Editing a minibinder against a DUF952 domain-containing protein

The binder covers a surface made largely of loops on its target, a DUF952 domain-containing protein from Tremellomycetes. Leucines and phenylalanines lie among charged side chains there, along with a cluster of histidines and tyrosines. The binder, 87 residues long, meets this surface with three helices and its C-terminal tail.

Target sequence: MSQSPEYVYKVFPSASVDSRIEGKANRGHRFYFPQPIPASHEFFLCENDLQDGFVHMSTAEQVPGVLNRYFGDVPSVSILRIDYGRLSAFKRVTWDQASNGEKYPHLHGFLEGESVDSFKEIEKGQNPTWDASLKTISDWLK

Starting binder: MRSRYELYRLAERLAREYVREEFGEDESELAFYIQRALQRFIRKHPEISVESLERLVRRLIRELKRGGPERYIEELRREFRGRRFRY

The predicted pose of the binder on its target:
């Protein structure tokens, strides 16, 4: 029996101010979202979401590894905390094994504002990993 | 000349817009599967023009209105199975 976590998490890179990729300078707001987040807001797919065909999400325990392995080269991220019960009641979520052997939650649909409980933005700073920054939100990341 | 990433992003926008127009805002999951179908086509035909991509979206919408989305969903689910992901 898989667990039914209270929350799952979506990580977005913060927009870069210096972008040579089409749309980053004009699409810095691509990962921007209004505050408060409208229930109808549809989040854009990240590049790896487009490549793999679903929205990548993580459990609280999985977030540090995802940040350190795949977001080490961005200066900051936004992390959405998503109400799993609300999300999975209306959208298809599968738990699929990744290359490291762990099962990760994958959303087969667009992530929308109505599923988002709250969010945090953290910066990596001068640190070699995200670990110091993650401590600042450890009570929230559960 | 457009990169693969730019074509994928365009496919995402077209799917969202056309599905919203033809089926309403409640069909967000359908738009998601249409954009996945468009990605499959772009991978096979990376030279596709914007005009051709728009025609493809319209054709997919017409087929789905006539036959329902279930066969495309099943194909996409089958493609997904057995793949390995970073996370």
């Amino acid at each position: 029996m898989s667990q039914s976590p209270e929350y799952v998490y979506k990580v977005f890179p913060s927009a870069s101010v210096d972008s040579r990729i089409e749309g980053k300078a004009n699409r810095g707001h691509r990962f921007y979202f209004p505050q408060p987040i409208p229930a109808s807001h549809e989040f854009f797919l990240c590049e790896n979401d487009l490549q793999d065909g679903f929205v990548h999400m993580s459990t609280a325990e999985q977030v540090p590894g995802v940040l350190n392995r795949y977001f080490g080269d961005v200066p900051s991220v936004s992390i959405l905390r998503i109400d799993y019960g609300r999300l999975s009641a209306f959208k298809r979520v599968t738990w699929d094994q990744a290359s490291n052997g762990e099962k990760y939650p994958h959303l087969h649909g667009f992530l929308e504002g109505e599923s988002v409980d709250s969010f945090k933005e953290i910066e990596k700073g001068q640190n070699p990993t995200w670990d110091a920054s993650l401590k600042t939100i450890s009570d929230w990341l559960k | 000349m457009r990169s693969r990433y730019e074509l994928y992003r365009l496919a995402e926008r077209l799917a969202r817009e056309y599905v919203r127009e033809e089926f309403g805002e409640d069909e967000s999951e359908l738009a998601f599967y249409i954009q996945r179908a468009l990605q499959r086509f772009i991978r096979k035909h990376p030279e596709i023009s914007v005009e051709s991509l728009e025609r493809l979206v319209r054709r997919l919408i017409r087929e789905l209105k006539r036959g329902g989305p279930e066969r495309y969903i099943e194909e996409l689910r089958r493609e997904f199975r057995g793949r390995r992901f970073r996370y």

All structures and outcomes here are computed predictions, plausible but not verified by measurement. Each mutant is made from the best binder so far, the incumbent, and compared with it.

The first edit is Arg77→Val, in helix 4, where the arginine lies against target Arg92 despite their shared positive charge. At a glance, it seems to hurt predicted binding. The mutant has no reliable placement on the target, so removing an apparent repulsion may cost useful packing.

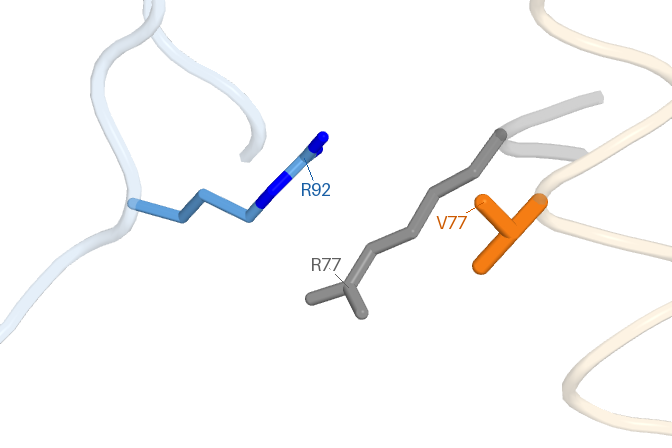
Arg77→Val overlaid on the earlier pose near target Arg92, with the old side chain gray, the new one orange and target residues blue. Only one of the repeated predictions is pictured each time, with dashes for its possible hydrogen bonds; the text counts only contacts that most of the models share.

Gln39→Ala shortens a helix 2 residue that rests on target Leu50 and hydrogen-bonds to its backbone. With it applied, predicted binding is enhanced, and the mutant becomes the incumbent. Alanine only grazes Leu50, but binder Gln35 now meets target Leu45, and binder Arg43 bonds to the backbone of target Gln51. The smaller side chain may let its neighbors settle closer.

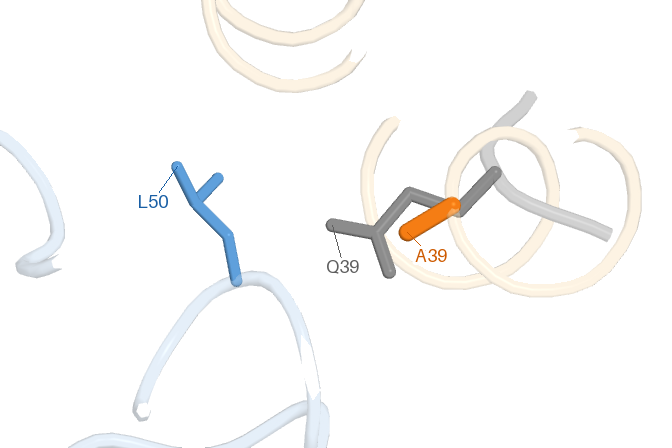
Gln39→Ala beside target Leu50.

Ala31→Arg + Tyr87→Ile changes two sites. Ala31 brushes target Phe110, while Tyr87 nestles among target His56, Val66, Tyr70 and Tyr104 and hydrogen-bonds to Asn48. If tested, this mutant should come out far behind the incumbent. No dependable pose emerges. Losing the enclosed ring is a plausible cause, but the added arginine could also be responsible.

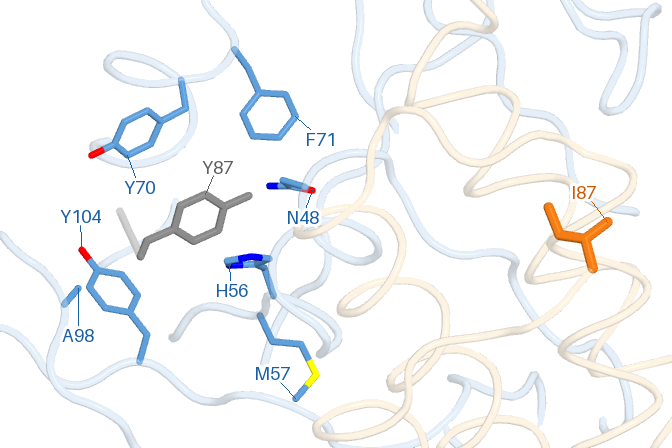
Tyr87→Ile overlaid on the earlier pose, among target Asn48, His56, Tyr70 and Tyr104.

In Ser28→Ala + Glu79→Tyr, the serine skims target Glu42, Phe110 and Glu112, and the glutamate has no lasting partner. The pair seems to hurt predicted binding badly. The binder's placement becomes uncertain, which such sparse contacts do not explain.

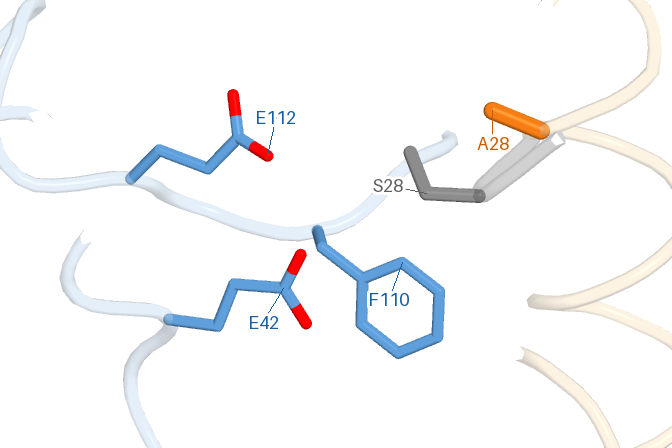
Ser28→Ala near target Glu42, Phe110 and Glu112.

Phe32→Val removes a helix 2 ring seated against target Leu45, His108, Gly109 and Phe110. With valine there, binding is expected to be greatly reduced. The mutant finds no convincing pose, probably because valine is too short to span this patch.

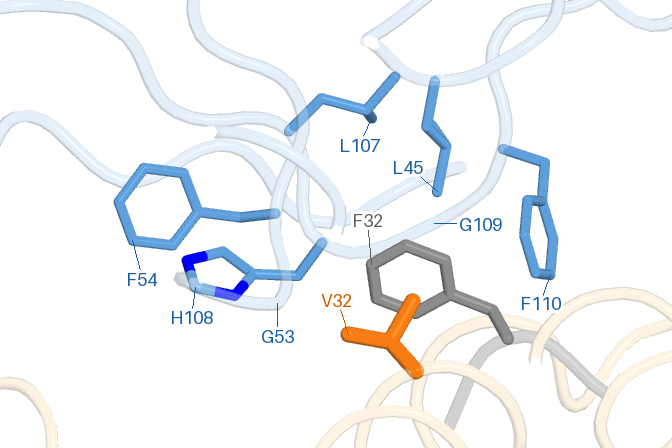
Phe32→Val among target Leu45, Phe54, His108 and Phe110.

Arg36→Ile replaces a helix 2 residue that hydrogen-bonds to target His108 and the Gly53 backbone. In a test, it should finish far ahead of the incumbent, and it is carried forward. Isoleucine presses against target Leu45 and Gly53, and the whole binder shifts. Its Tyr5 and Tyr8 leave target Leu50, Tyr8 reaches target Arg20, and its Glu29 forms a salt bridge with target Arg92. A compact nonpolar side chain may suit this greasy spot, though the shift could matter as much.

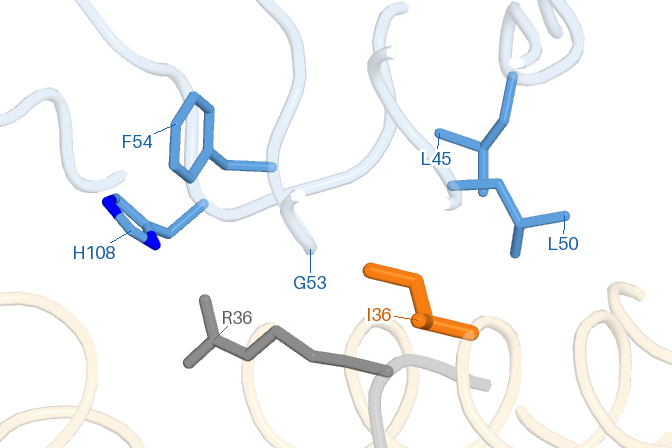
Arg36→Ile near target Leu45, Gly53 and His108.

Tyr8→Leu alters the helix 1 residue now lying on target Arg20. The quick reading is a large loss of predicted binding. Leucine touches target Leu50 instead, and binder Tyr33 and Ile36 lose their packing with target His108 and Leu45, respectively. A flat ring probably partners arginine better than a branched chain does.

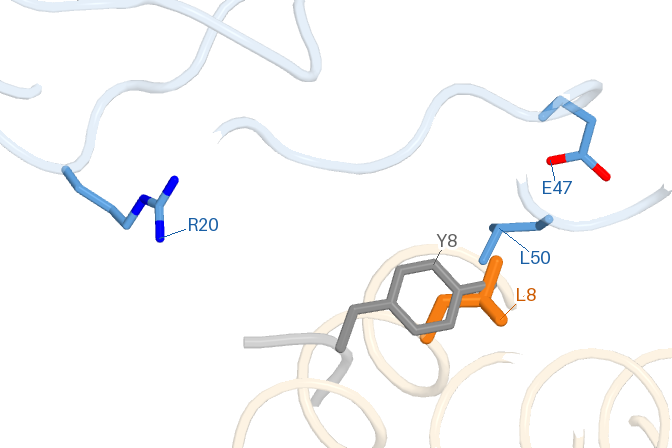
Tyr8→Leu with target Arg20, Glu47 and Leu50.

Phe85→Ser takes a tail ring away from target Asp52, Phe54 and His106. With this edit, modelled binding is roughly maintained, and the incumbent stays. Serine keeps the backbone hydrogen bond to target Ser99, which may suffice here, although binder Phe80 slips off target Phe54 and His108.

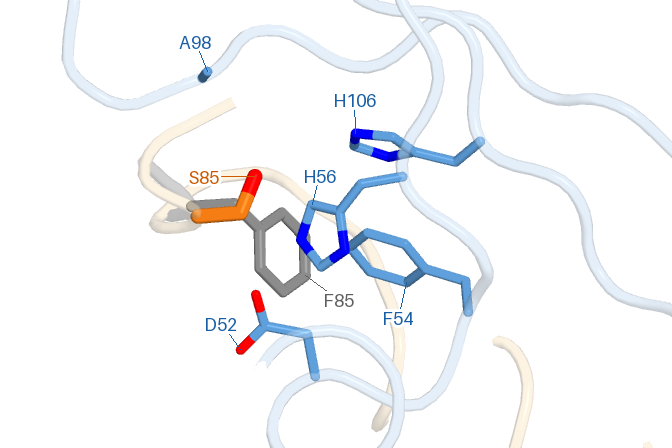
Phe85→Ser near target Asp52, Phe54 and His106.

Arg77→Val returns in the shifted binder, whose arginine still adjoins target Arg92. If tested, it should trail the incumbent. Valine makes no stable contact, and binder Tyr33 and Phe80 both lose packing against target His108, suggesting that the arginine helps position nearby rings.

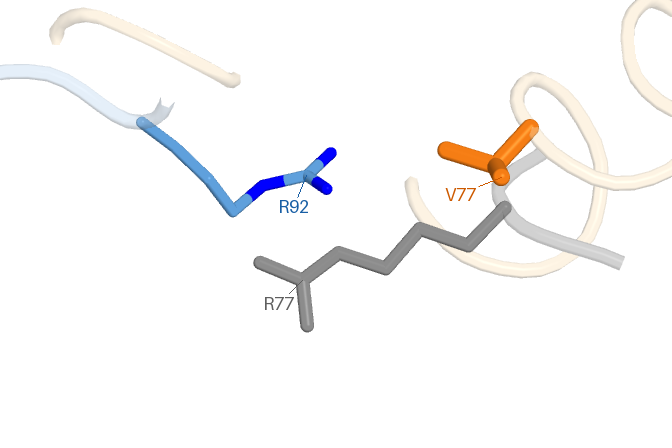
Arg77→Val beside target Arg92.

Arg86→Tyr changes a tail residue that leans on target Tyr70 and bonds to it through its own backbone. This appears to weaken predicted binding. Tyrosine preserves both interactions, so the cost may lie elsewhere, as in the lost bond from binder Arg83 to the backbone of target Asp52.

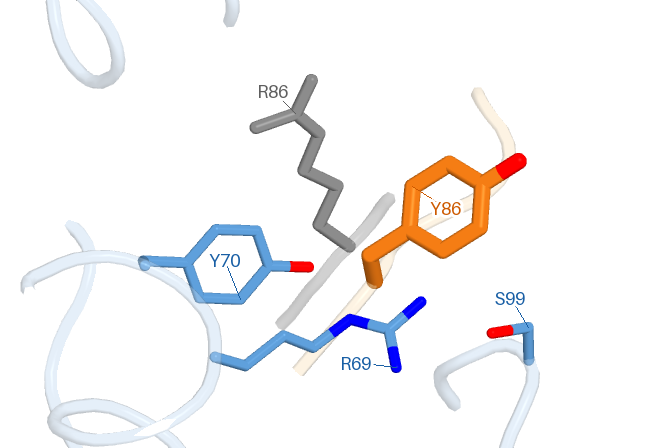
Arg86→Tyr with target Arg69, Tyr70 and Ser99.

Arg9→Ala trims a helix 1 residue that forms a salt bridge with target Glu42 and hydrogen-bonds to its backbone. With alanine in place, computed binding falls sharply. The new residue touches target Ser19, and binder Tyr8 leaves target Arg20. The arginine's reach and charge probably help anchor this helix.

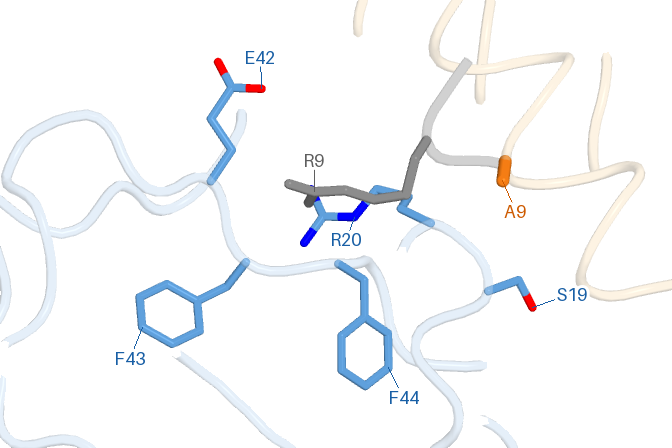
Arg9→Ala near target Ser19, Arg20 and Glu42.

Phe32→Glu puts an acid where the ring now contacts target Leu45, Phe54, Val55 and His108 through Phe110. This mutant should come out far behind the incumbent. It cannot be placed reliably. Like valine, glutamate lacks the broad ring, and burying its charge probably adds a penalty.

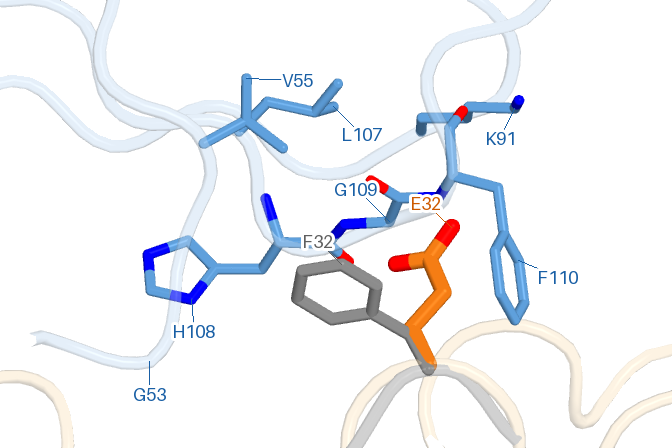
Phe32→Glu overlaid on the earlier pose, near target Val55, His108 and Phe110.

Tyr8→Lys exchanges the ring on target Arg20 for a flexible, positive chain. On a quick pass, predicted binding suffers. Lysine finds no steady partner, so, as with leucine, the missing contact with Arg20 is a likely cause.

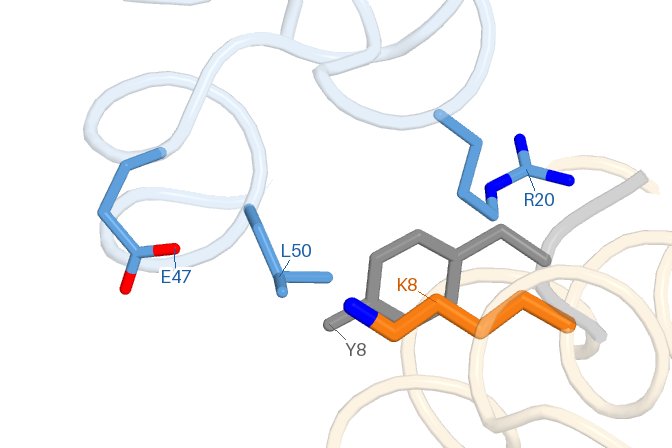
Tyr8→Lys with target Arg20, Glu47 and Leu50.

Ser3→Leu + Arg43→Lys pairs a loop serine lacking stable target contact with a helix 2 arginine that touches target Leu50 and salt-bridges to Glu47. With both applied, binding is predicted to improve, and both join the incumbent. Lysine keeps the salt bridge, leucine stays unengaged, and binder Arg83 loses its bond to the target Asp52 backbone. These contacts do not explain the gain, and neither edit can be credited alone.

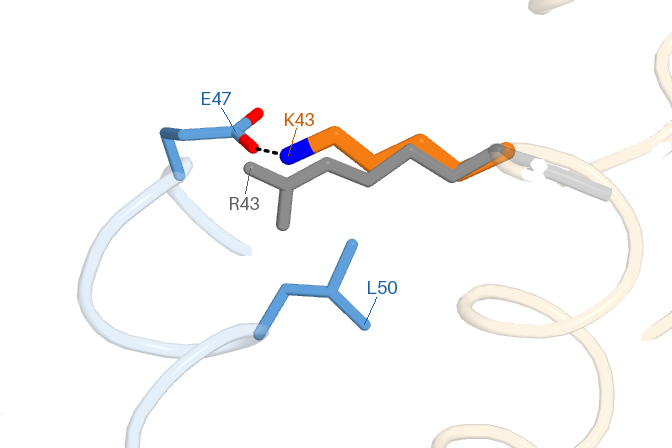
Arg43→Lys beside target Glu47 and Leu50.

Arg77→Val is applied to this new incumbent, again removing the contact with target Arg92. If tested, it should fall far behind. Valine has no lasting partner, and despite some new contacts elsewhere, helix 1 loses interactions with target Glu42 and Phe44. The long arginine may therefore help set the whole binder's orientation.

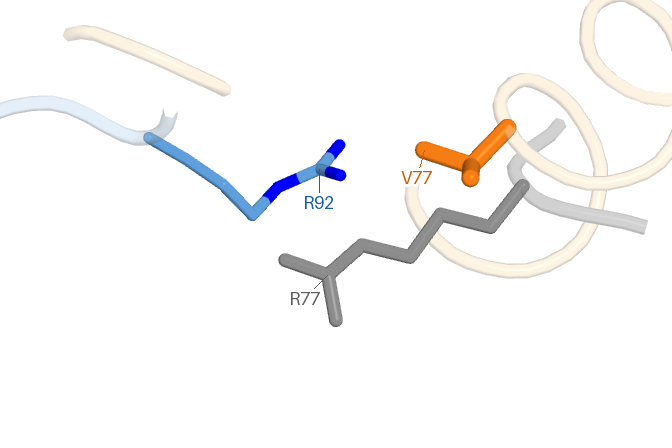
Arg77→Val next to target Arg92.

Phe85→Ser also recurs, with the ring now resting on target Asp52 and Phe54. This time it seems to hurt predicted binding. Again the backbone bond to target Ser99 survives, while binder Phe80 leaves target Phe54 and His108. The ring's value apparently depends on the surrounding design, though the contacts do not show why.

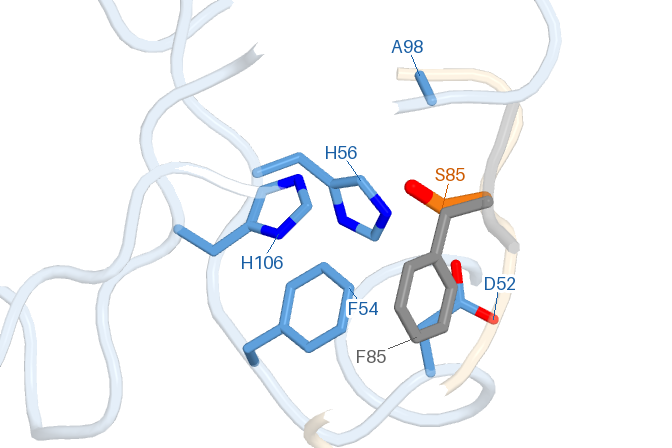
Phe85→Ser beside target Asp52, Phe54 and His106.

Phe80→Ala removes the helix 4 ring covering target Gly53, Phe54 and His108. With it applied, expected binding is reduced. Alanine makes no steady contact, and binder Lys43 loses its salt bridge to target Glu47. A methyl group is probably too small to replace the ring's packing.

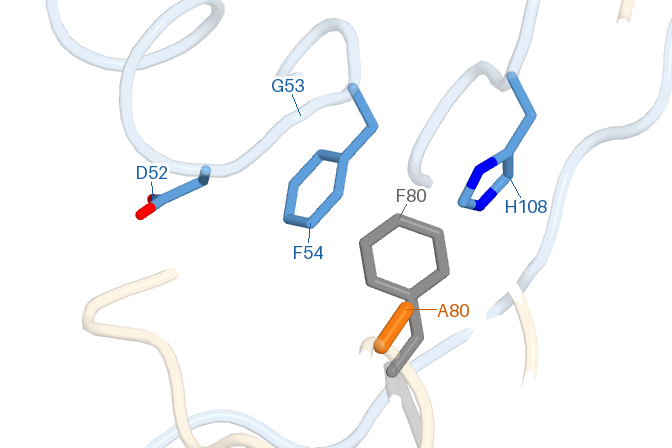
Phe80→Ala near target Gly53, Phe54 and His108.

The best design overall carries Ser3→Leu + Arg36→Ile + Gln39→Ala + Arg43→Lys. Its interface is confidently modelled, and it is predicted to be far better than the starting binder.

Final binder: MRLRYELYRLAERLAREYVREEFGEDESELAFYIQIALARFIKKHPEISVESLERLVRRLIRELKRGGPERYIEELRREFRGRRFRY

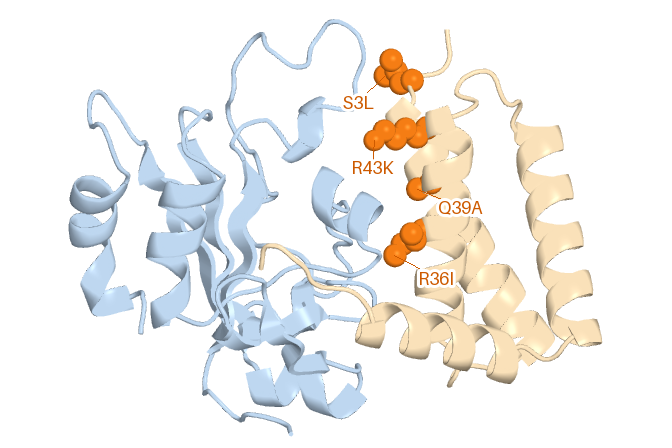
The final complex, with the target pale blue, the binder pale orange and side chains that differ from the start as orange spheres.

Against this target, the predictions favor a binder with a nonpolar center on helix 2: phenylalanine at 32 against target Leu45, Phe54 and Phe110, isoleucine at 36 over target Gly53, and a small residue at 39 beside target Leu50. Around that center they favor aromatic rings at 8, facing target Arg20, and at 80, facing target Phe54 and His108. Positive side chains at 9 and 43 meet target Glu42 and Glu47. In the tail they favor arginine at 86, less consistently phenylalanine at 85, and probably tyrosine at 87, although that position is never edited alone.

They argue against shrinking or charging position 32, giving up the rings at 8 and 80, or cutting back the binder's Arg9. They also favor arginine over valine at 77 in every setting tried, even though it sits beside a like charge.